Mutations in a minibinder designed against ribosomal RNA large subunit methyltransferase H

Target sequence: MPFFMSCSVMLENFINWKIYGVSEQTFQSMKIKIISVTSKKNQFNSEIDRYIKMLPSFMKVEQLELPISKRSKQKAILQNIEEESERILRHIGPSDYLIIMDEHGKQIDTIEFSEWLKRWMDESAQPVLVIGGPDGLGQSIKERANASLSLSSLTYAHSMVPLILAEQLYRAWSILDNQPYHRQ

Starting minibinder: PNATAEAFQRLRDEFLVPFLTEQELRSYDSNLAEVEERGPKARASLFIQYGIAKRAVARMEAAQ

Co-folded model of the target and the binder:
């Protein structure tokens, strides 16, 4: 009994043994960050976490909530926006693939989003999806962004955007994994 | 044949088949063909096959 490994341990050992030339780099987890600038904890965080946990274990999605800059009559709105953007940028490495959420960004459908996810996997990308504060995103982060994404021509409440992203990530994965969640 | 595709073929034949649905097996084999063509750069296909294998292993453990 002590010498019999579990089936899960056997699978990991089989993949990681390099007996068949499979490199350890190939199966490193894909890390995705969702960064929001917000004044309070998202009321949907339990549902967001539920969608994140429905993803396969090699897709690790992390939510990071950053505070808005304090609004005052003595501070320009642009200064608040840039302070928020600088805070975001501290969490973004030079090789991260930065996607900003922008109403004027590229509008894509669910199939296209699954193709983005496939591309991120194939390229070993580290995607970071950023949702700005109430006044939007500053020029510094827009200049750093690799892509801009619009979820819809509709305007959503700020707190719903991370929930929609989490659900859409799960839906994109279900398309790639040929699961019945997305009817196709 | 590349070593990555051979590893997943052997895993399939030696361990997974009794614990896969027909739909899972078709998906596994379709992605195996992609890995065979593109090698380890077909990372999405490798993740899909690994996910299917994990589900099969979970069923194998439940059956013990």

All structures and effects described here are computed predictions, and none has been confirmed by experiment.

1. The first candidate carried I48V, in helix 3 of the binder, where isoleucine packed against target W173, L176 and D177. Predicted affinity rose. Valine reached the same residues, so the contacts did not explain the gain, although the smaller branched side chain may have fitted more easily. This candidate became the parent, the best design so far and the basis for further mutations.

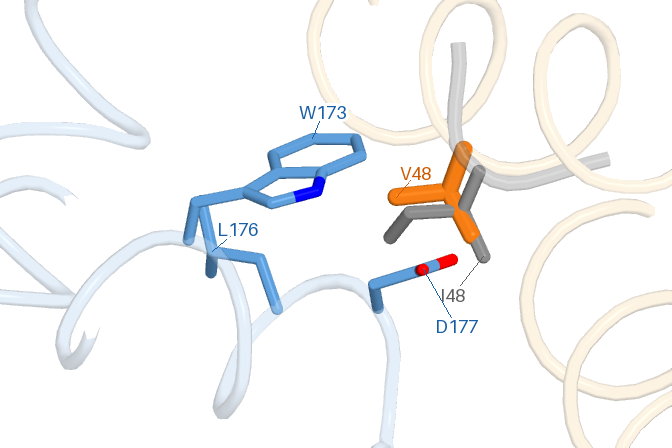
I48V beside target W173, L176 and D177, with the old side chain gray, the new one orange and target residues blue, as in all close-ups. Only one of the repeated predictions is pictured each time, with dashes for its possible hydrogen bonds; the text follows the consensus of the predictions, so the two can differ.

2. L11I in helix 1, P18V in a loop and M60Y in helix 3 came together. Of the original residues, only M60 had a steady contact, with target C7. Predicted affinity fell, and the parent stayed. I11 gained packing on target L11 and F14, Y60 still met C7 and V18 made no steady contact, while binder Y50 lost target F58. No single mutation could be blamed.

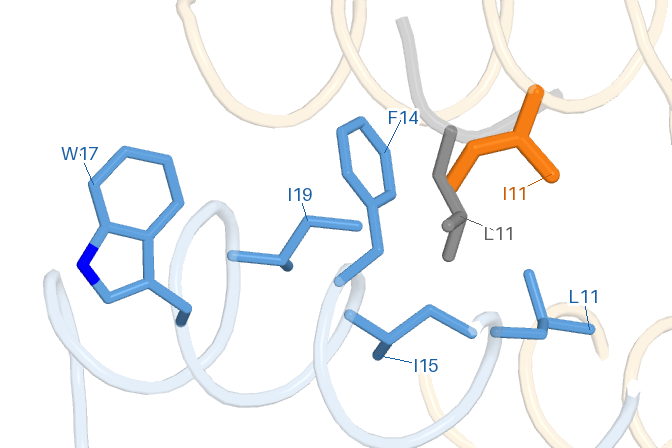
L11I with target L11, F14, I15, W17 and I19.

3. The next candidate combined F15A, F47R and V57T. F15 lay against target M10, F47 against target F27, F58 and M121, and V57 against target L11. The set lowered predicted affinity and was discarded. A15 only grazed the target, and T57 moved to target S8. R47 hydrogen-bonded to the target's Q28 backbone but kept only F58 of its packing partners. Giving up hydrophobic contact at three sites probably outweighed the new bond.

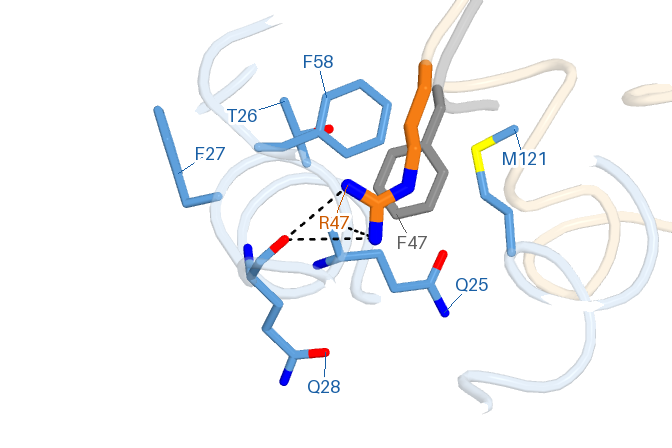
F47R with target Q25, T26, F27, Q28, F58 and M121.

4. F8V, L11Y and Y50I altered helices 1 and 3. Binder F8 and Y50 both rested on target F27, Y50 also touched target F58, and binder L11 had no steady partner. There was a fall in predicted affinity, leaving the parent in place. The binder shifted: V8 merely brushed target I15, Y11 met target E12, and I50 lost steady contact. Removing two rings from around F27 was a plausible cause.

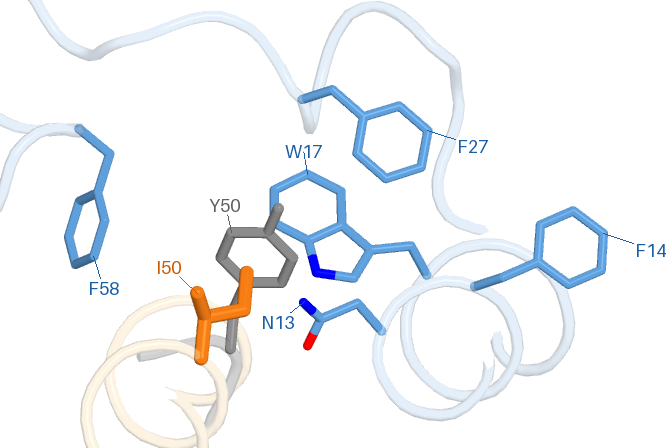
Y50I with target N13, F14, W17, F27 and F58.

5. F15L, E34Q and F47L replaced the phenylalanine on target M10, a helix 2 glutamate salt-bridged to target K118 but near the like-charged D122, and the phenylalanine on target F27, F58 and M121. Predicted affinity dropped, so none was kept. L47 retained all three partners, but L15 had no steady contact and neutral Q34 could not form the salt bridge. Either loss may have mattered, as may binder Y50's separation from F58.

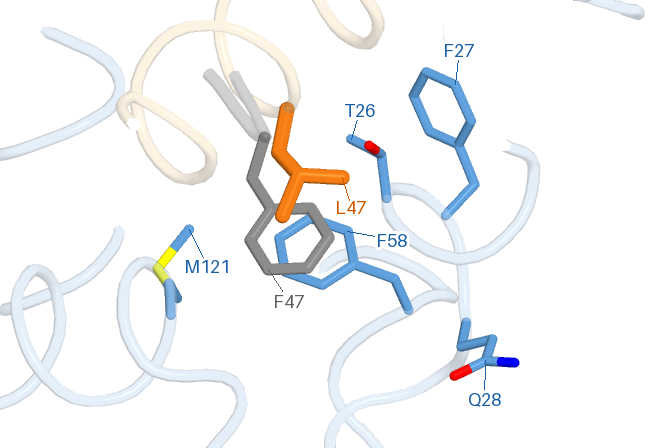
F47L with target T26, F27, Q28, F58 and M121.

6. P18K was paired with R43W. P18 had no steady contact, whereas R43, in helix 3, hydrogen-bonded to target S124 and the backbones of Q25 and M121, packed on M121 and D122, and made a backbone hydrogen bond with D122. Predicted affinity fell sharply, and the pair was rejected. The binder adopted a different pose, with neither new residue steadily touching the target. A rigid indole probably suited this polar site poorly, though the loop mutation may have contributed.

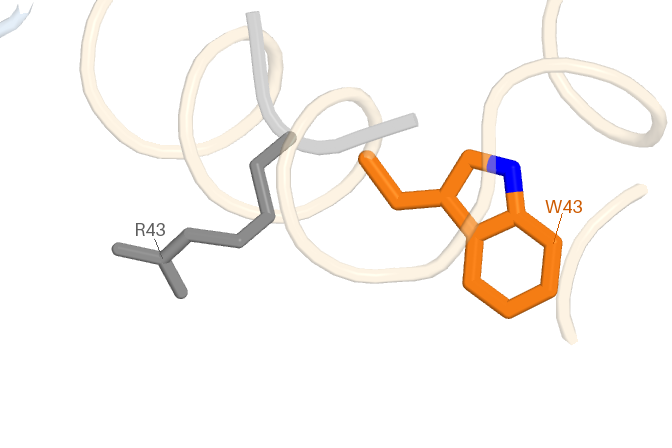
R43W, with the old binder laid onto the new pose and no target residue near enough to draw.

7. R43K alone changed the same arginine, with its bonds to target Q25, M121, D122 and S124. Predicted affinity held steady, and the parent was retained. Lysine preserved the contacts with D122 and S124 but lost those with Q25 and M121. A long, positive hydrogen-bond donor therefore seemed sufficient, even without arginine's full network.

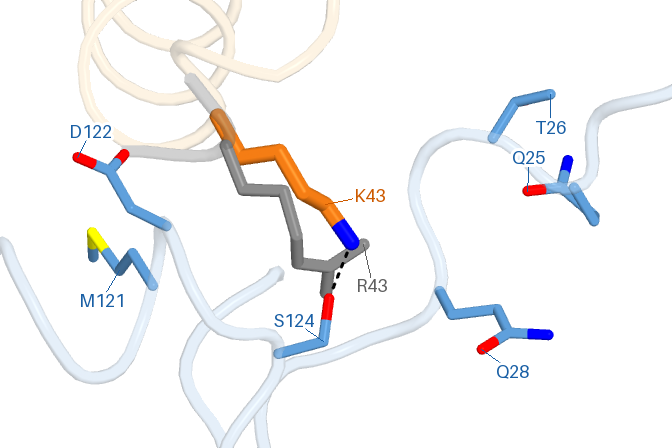
R43K with target Q25, T26, Q28, M121, D122 and S124.

8. A7M, P18M and A44K followed. A7 touched target Y20, P18 had no steady partner, and A44 sat against target K118 and M121 with a backbone hydrogen bond to D122. A steep fall in predicted affinity ruled the candidate out. No reliable binding pose emerged. Lysine at position 44 may have crowded a close approach and repelled K118, but its effect was not isolated.

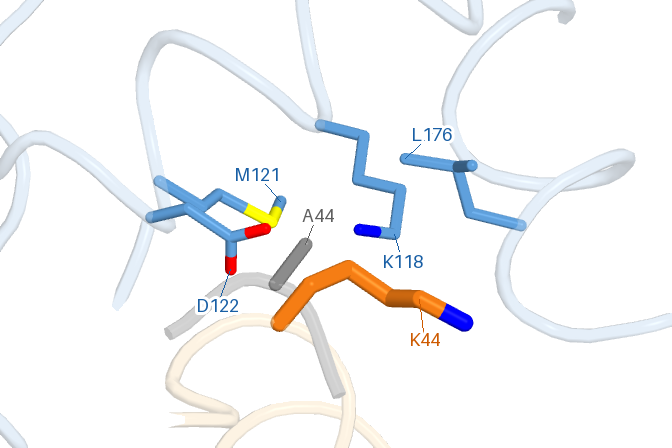
A44K with target K118, M121, D122 and L176.

9. A53S added a hydroxyl to a helix 3 alanine that had no steady target contact. Predicted affinity plunged, and alanine stayed. The complex could not be modelled with confidence, and the parent's contacts offered no explanation. Serine is more polar and favors helices less than alanine, so it may have unsettled the binder itself.

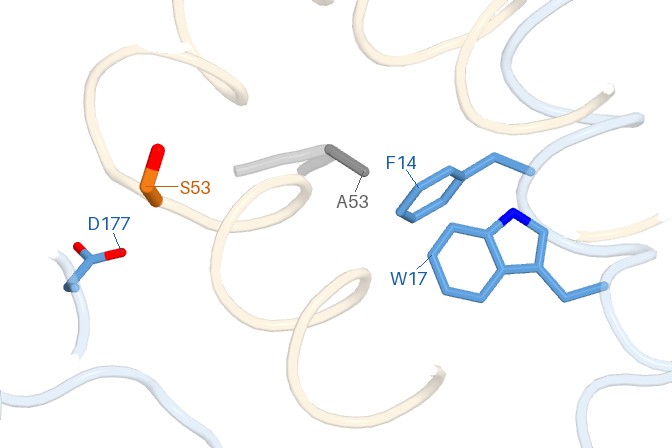
A53S laid onto the parent's pose, with target F14, W17 and D177.

10. Q23D changed a helix 2 glutamine that hydrogen-bonded to the backbone of target N178. Predicted affinity was essentially unchanged, and the mutation was not adopted. The shorter aspartate made no steady contact, suggesting that this bond had contributed little.

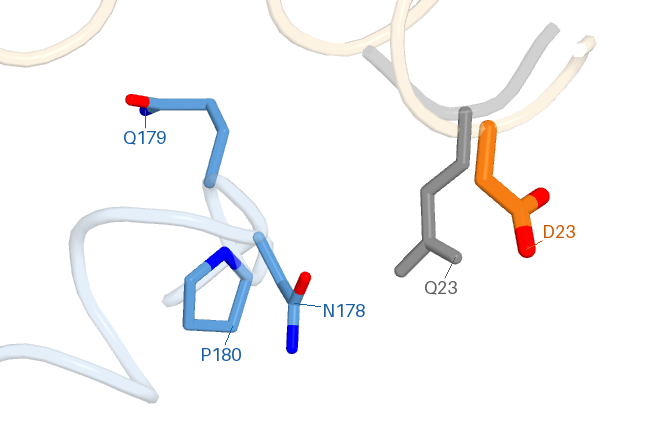
Q23D with target N178, Q179 and P180.

11. M60R and E61P lay at the end of helix 3, where M60 packed on target C7 and E61 just reached it. The pair left predicted affinity about level and did not replace the parent. R60 still met C7, while P61 had no steady contact; elsewhere, binder S27 and S30 gained contacts with target D177 and Y181, respectively. Proline was perhaps tolerated because so little helix followed it.

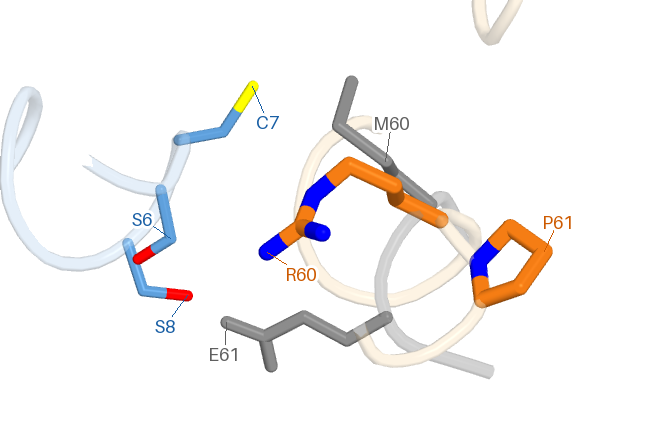
M60R and E61P with target S6, C7 and S8, the old binder laid onto the new pose.

12. Q23N shortened the glutamine bonded to the target's N178 backbone, and G51A added a methyl group in helix 3, where glycine scarcely touched target F58. Predicted affinity rose, making this the new parent. N23 only skimmed N178, but A51 packed on target F58 and W173. Filling a small gap between aromatic rings while stabilizing the helix was the likelier explanation, although neither mutation was tested alone.

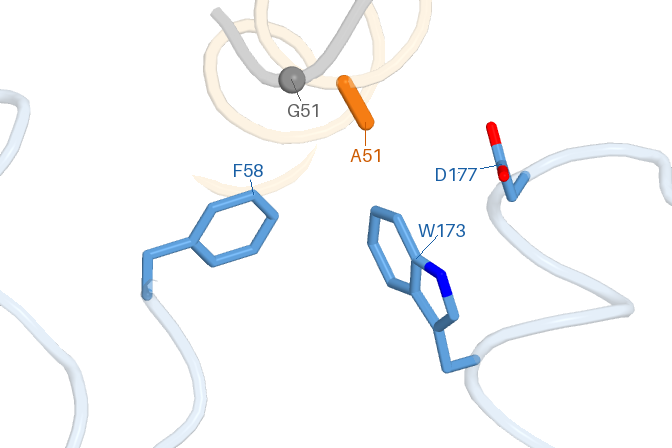
G51A with target F58, W173 and D177.

13. L11F, K41R and F47V were introduced together. Binder L11 now packed on target F14, loop residue K41 lightly touched target D122, and F47 lay on target F27, F58 and M121. The fall in predicted affinity was large, and the parent stood. In a shifted pose, F11 met target L11, R41 remained marginal, V47 exchanged M121 for target W173, and binder F8 left F27. More bulk at position 11 and less at 47 may have disturbed the fit.

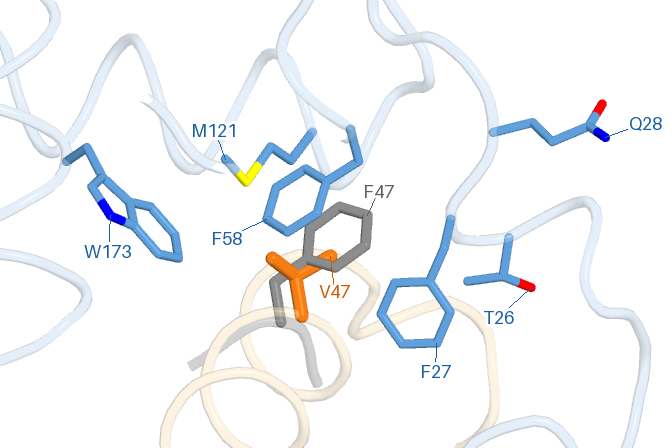
F47V with target T26, F27, Q28, F58, M121 and W173.

14. R43L replaced the arginine that, in this parent, hydrogen-bonded to target S124 and the backbones of T26, Q28 and M121, besides its backbone bond with D122. Predicted affinity fell steeply, so arginine remained. No dependable pose was found. Leucine's side chain cannot hydrogen-bond, and together with the lysine and tryptophan candidates this suggested that the site needed a flexible, positively charged donor.

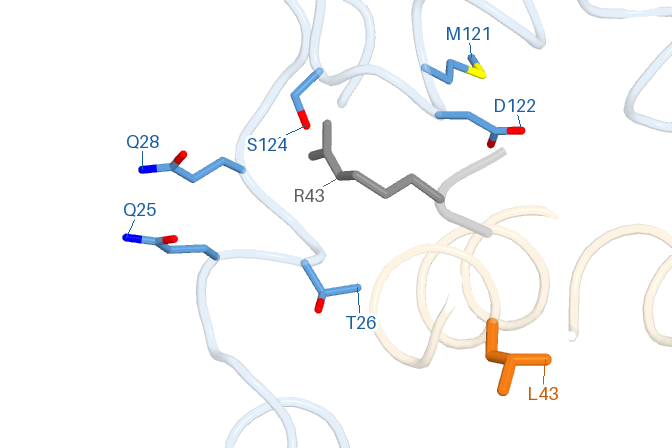
R43L laid onto the parent's pose, with target Q25, T26, Q28, M121, D122 and S124.

15. S27T and A51L enlarged a helix 2 serine at the fringe of target D177 and N178 and the alanine against target F58 and W173. The candidate was set aside after a large drop in predicted affinity. Its placement on the target was uncertain. Leucine may have overfilled a space that suited a methyl group, though this pair alone could not establish that.

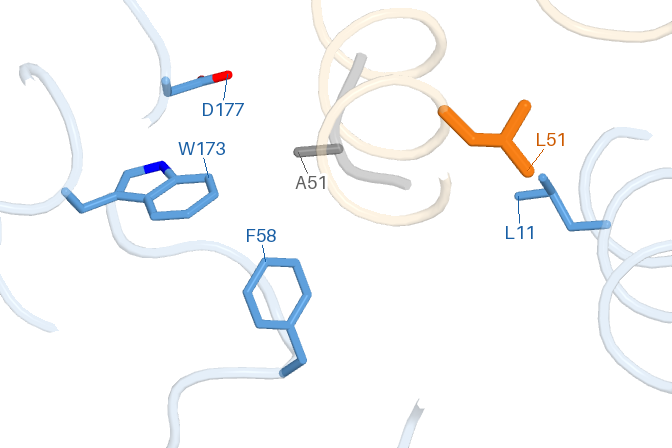
A51L laid onto the parent's pose, with target L11, F58, W173 and D177.

16. R10N and M60Q were combined. R10, in helix 1, packed on and hydrogen-bonded to target Y20, while M60 had no steady contact in this parent. Predicted affinity fell a long way, and both were discarded. No pose could be assigned confidently. Asparagine's shorter reach and weaker helix preference offered a possible reason, but M60Q could not be excluded.

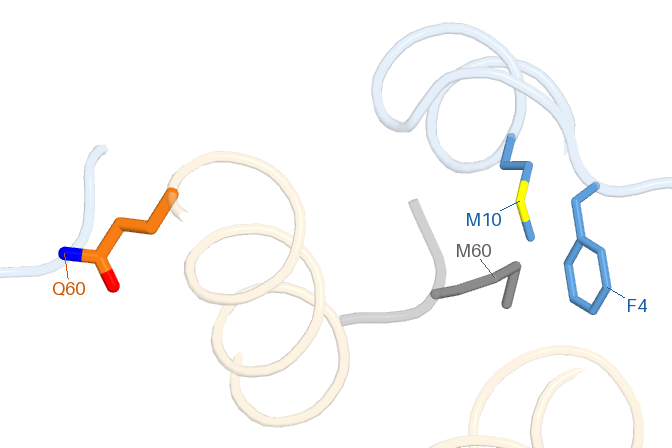
M60Q laid onto the parent's pose, with target F4 and M10.

17. F47Y added a hydroxyl to the ring on target F27, F58 and M121, and V57I enlarged a valine then touching target C7. Predicted affinity hardly moved, and the parent was kept. Y47 preserved the packing and hydrogen-bonded to the target's Q28 backbone, while I57 met target L11. The extra bond either added little or was offset by V57I.

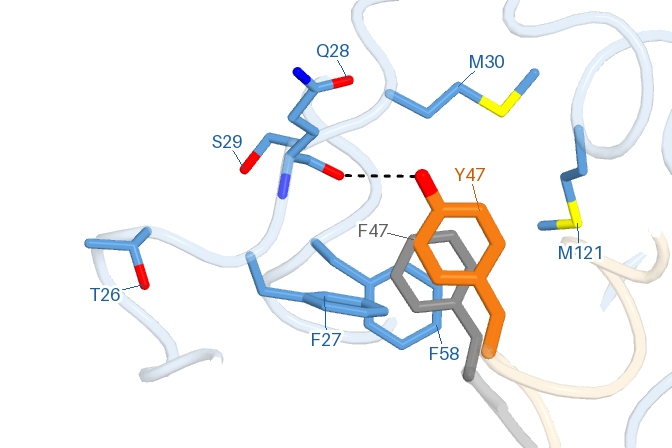
F47Y with target T26, F27, Q28, S29, M30, F58 and M121.

18. E24D and S27T in helix 2 accompanied F47Y. E24 had no steady contact, S27 grazed target D177 and N178, and F47 packed on target F27, F58 and M121. Predicted affinity rose, and all three were carried forward. D24 hydrogen-bonded to target Q179, while T27 and the neighboring N23 bonded to N178. Y47 again bonded to the target's Q28 backbone, which binder R43 released, and also reached W173. Since F47Y had brought no gain alongside V57I, the helix 2 bonds probably helped. The tolerance of T27 also pointed to A51L as the problem in candidate 15.

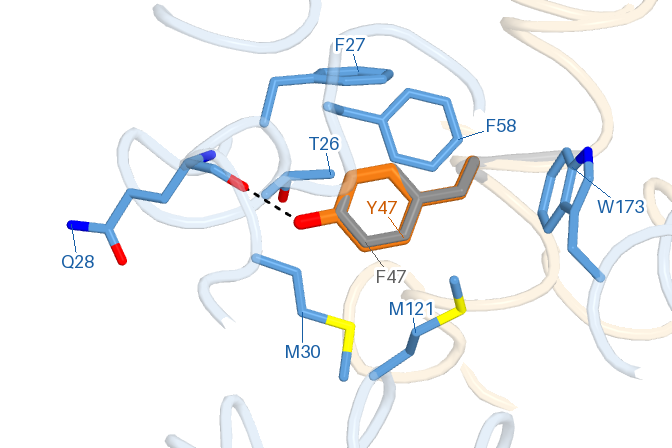
F47Y with target T26, F27, Q28, M30, F58, M121 and W173.

This last candidate was the best overall. It carried Q23N, E24D, S27T, F47Y, I48V and G51A, had a confidently modelled interface, and stood far above the starting design in predicted affinity.

Final minibinder: PNATAEAFQRLRDEFLVPFLTENDLRTYDSNLAEVEERGPKARASLYVQYAIAKRAVARMEAAQ

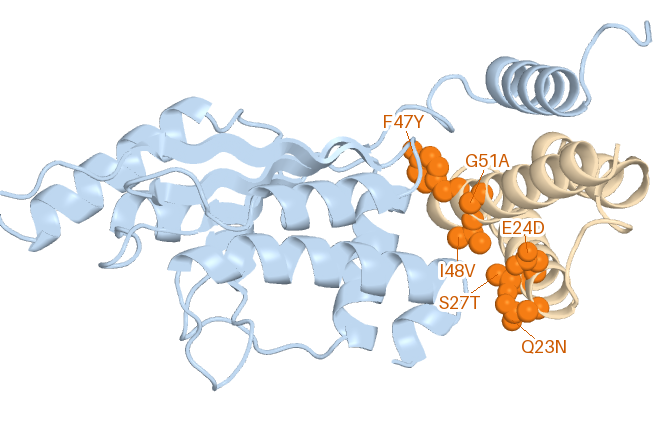
The final complex, with the target pale blue, the binder pale orange and side chains that differ from the start as orange spheres.

The predictions favored a binder whose helix 3 covered the target's hydrophobic surface with side chains of well-matched size. That meant an aromatic ring at position 47 against target F27, F58 and M121, valine at 48 against target W173 and L176, tyrosine at 50, and alanine at 44, 51 and 53. Binder F8 and L11 extended the packing toward target I19, F14 and I15.

Around this core, the favored contacts were polar: arginine or lysine at position 43 by target D122 and S124, and short hydrogen-bonding residues at 23, 24 and 27 facing target N178 and Q179. Binder E34, R38, K54 and R55 formed salt bridges with target K118, D122, E12 and D177, respectively, though none was tested alone. The clearest mutations to avoid were leucine at 43 and serine at 53. On the weaker evidence of combined mutations, the predictions also disfavored bulk at 44 or 51, shortening R10, and removing the rings at 8, 15, 47 and 50.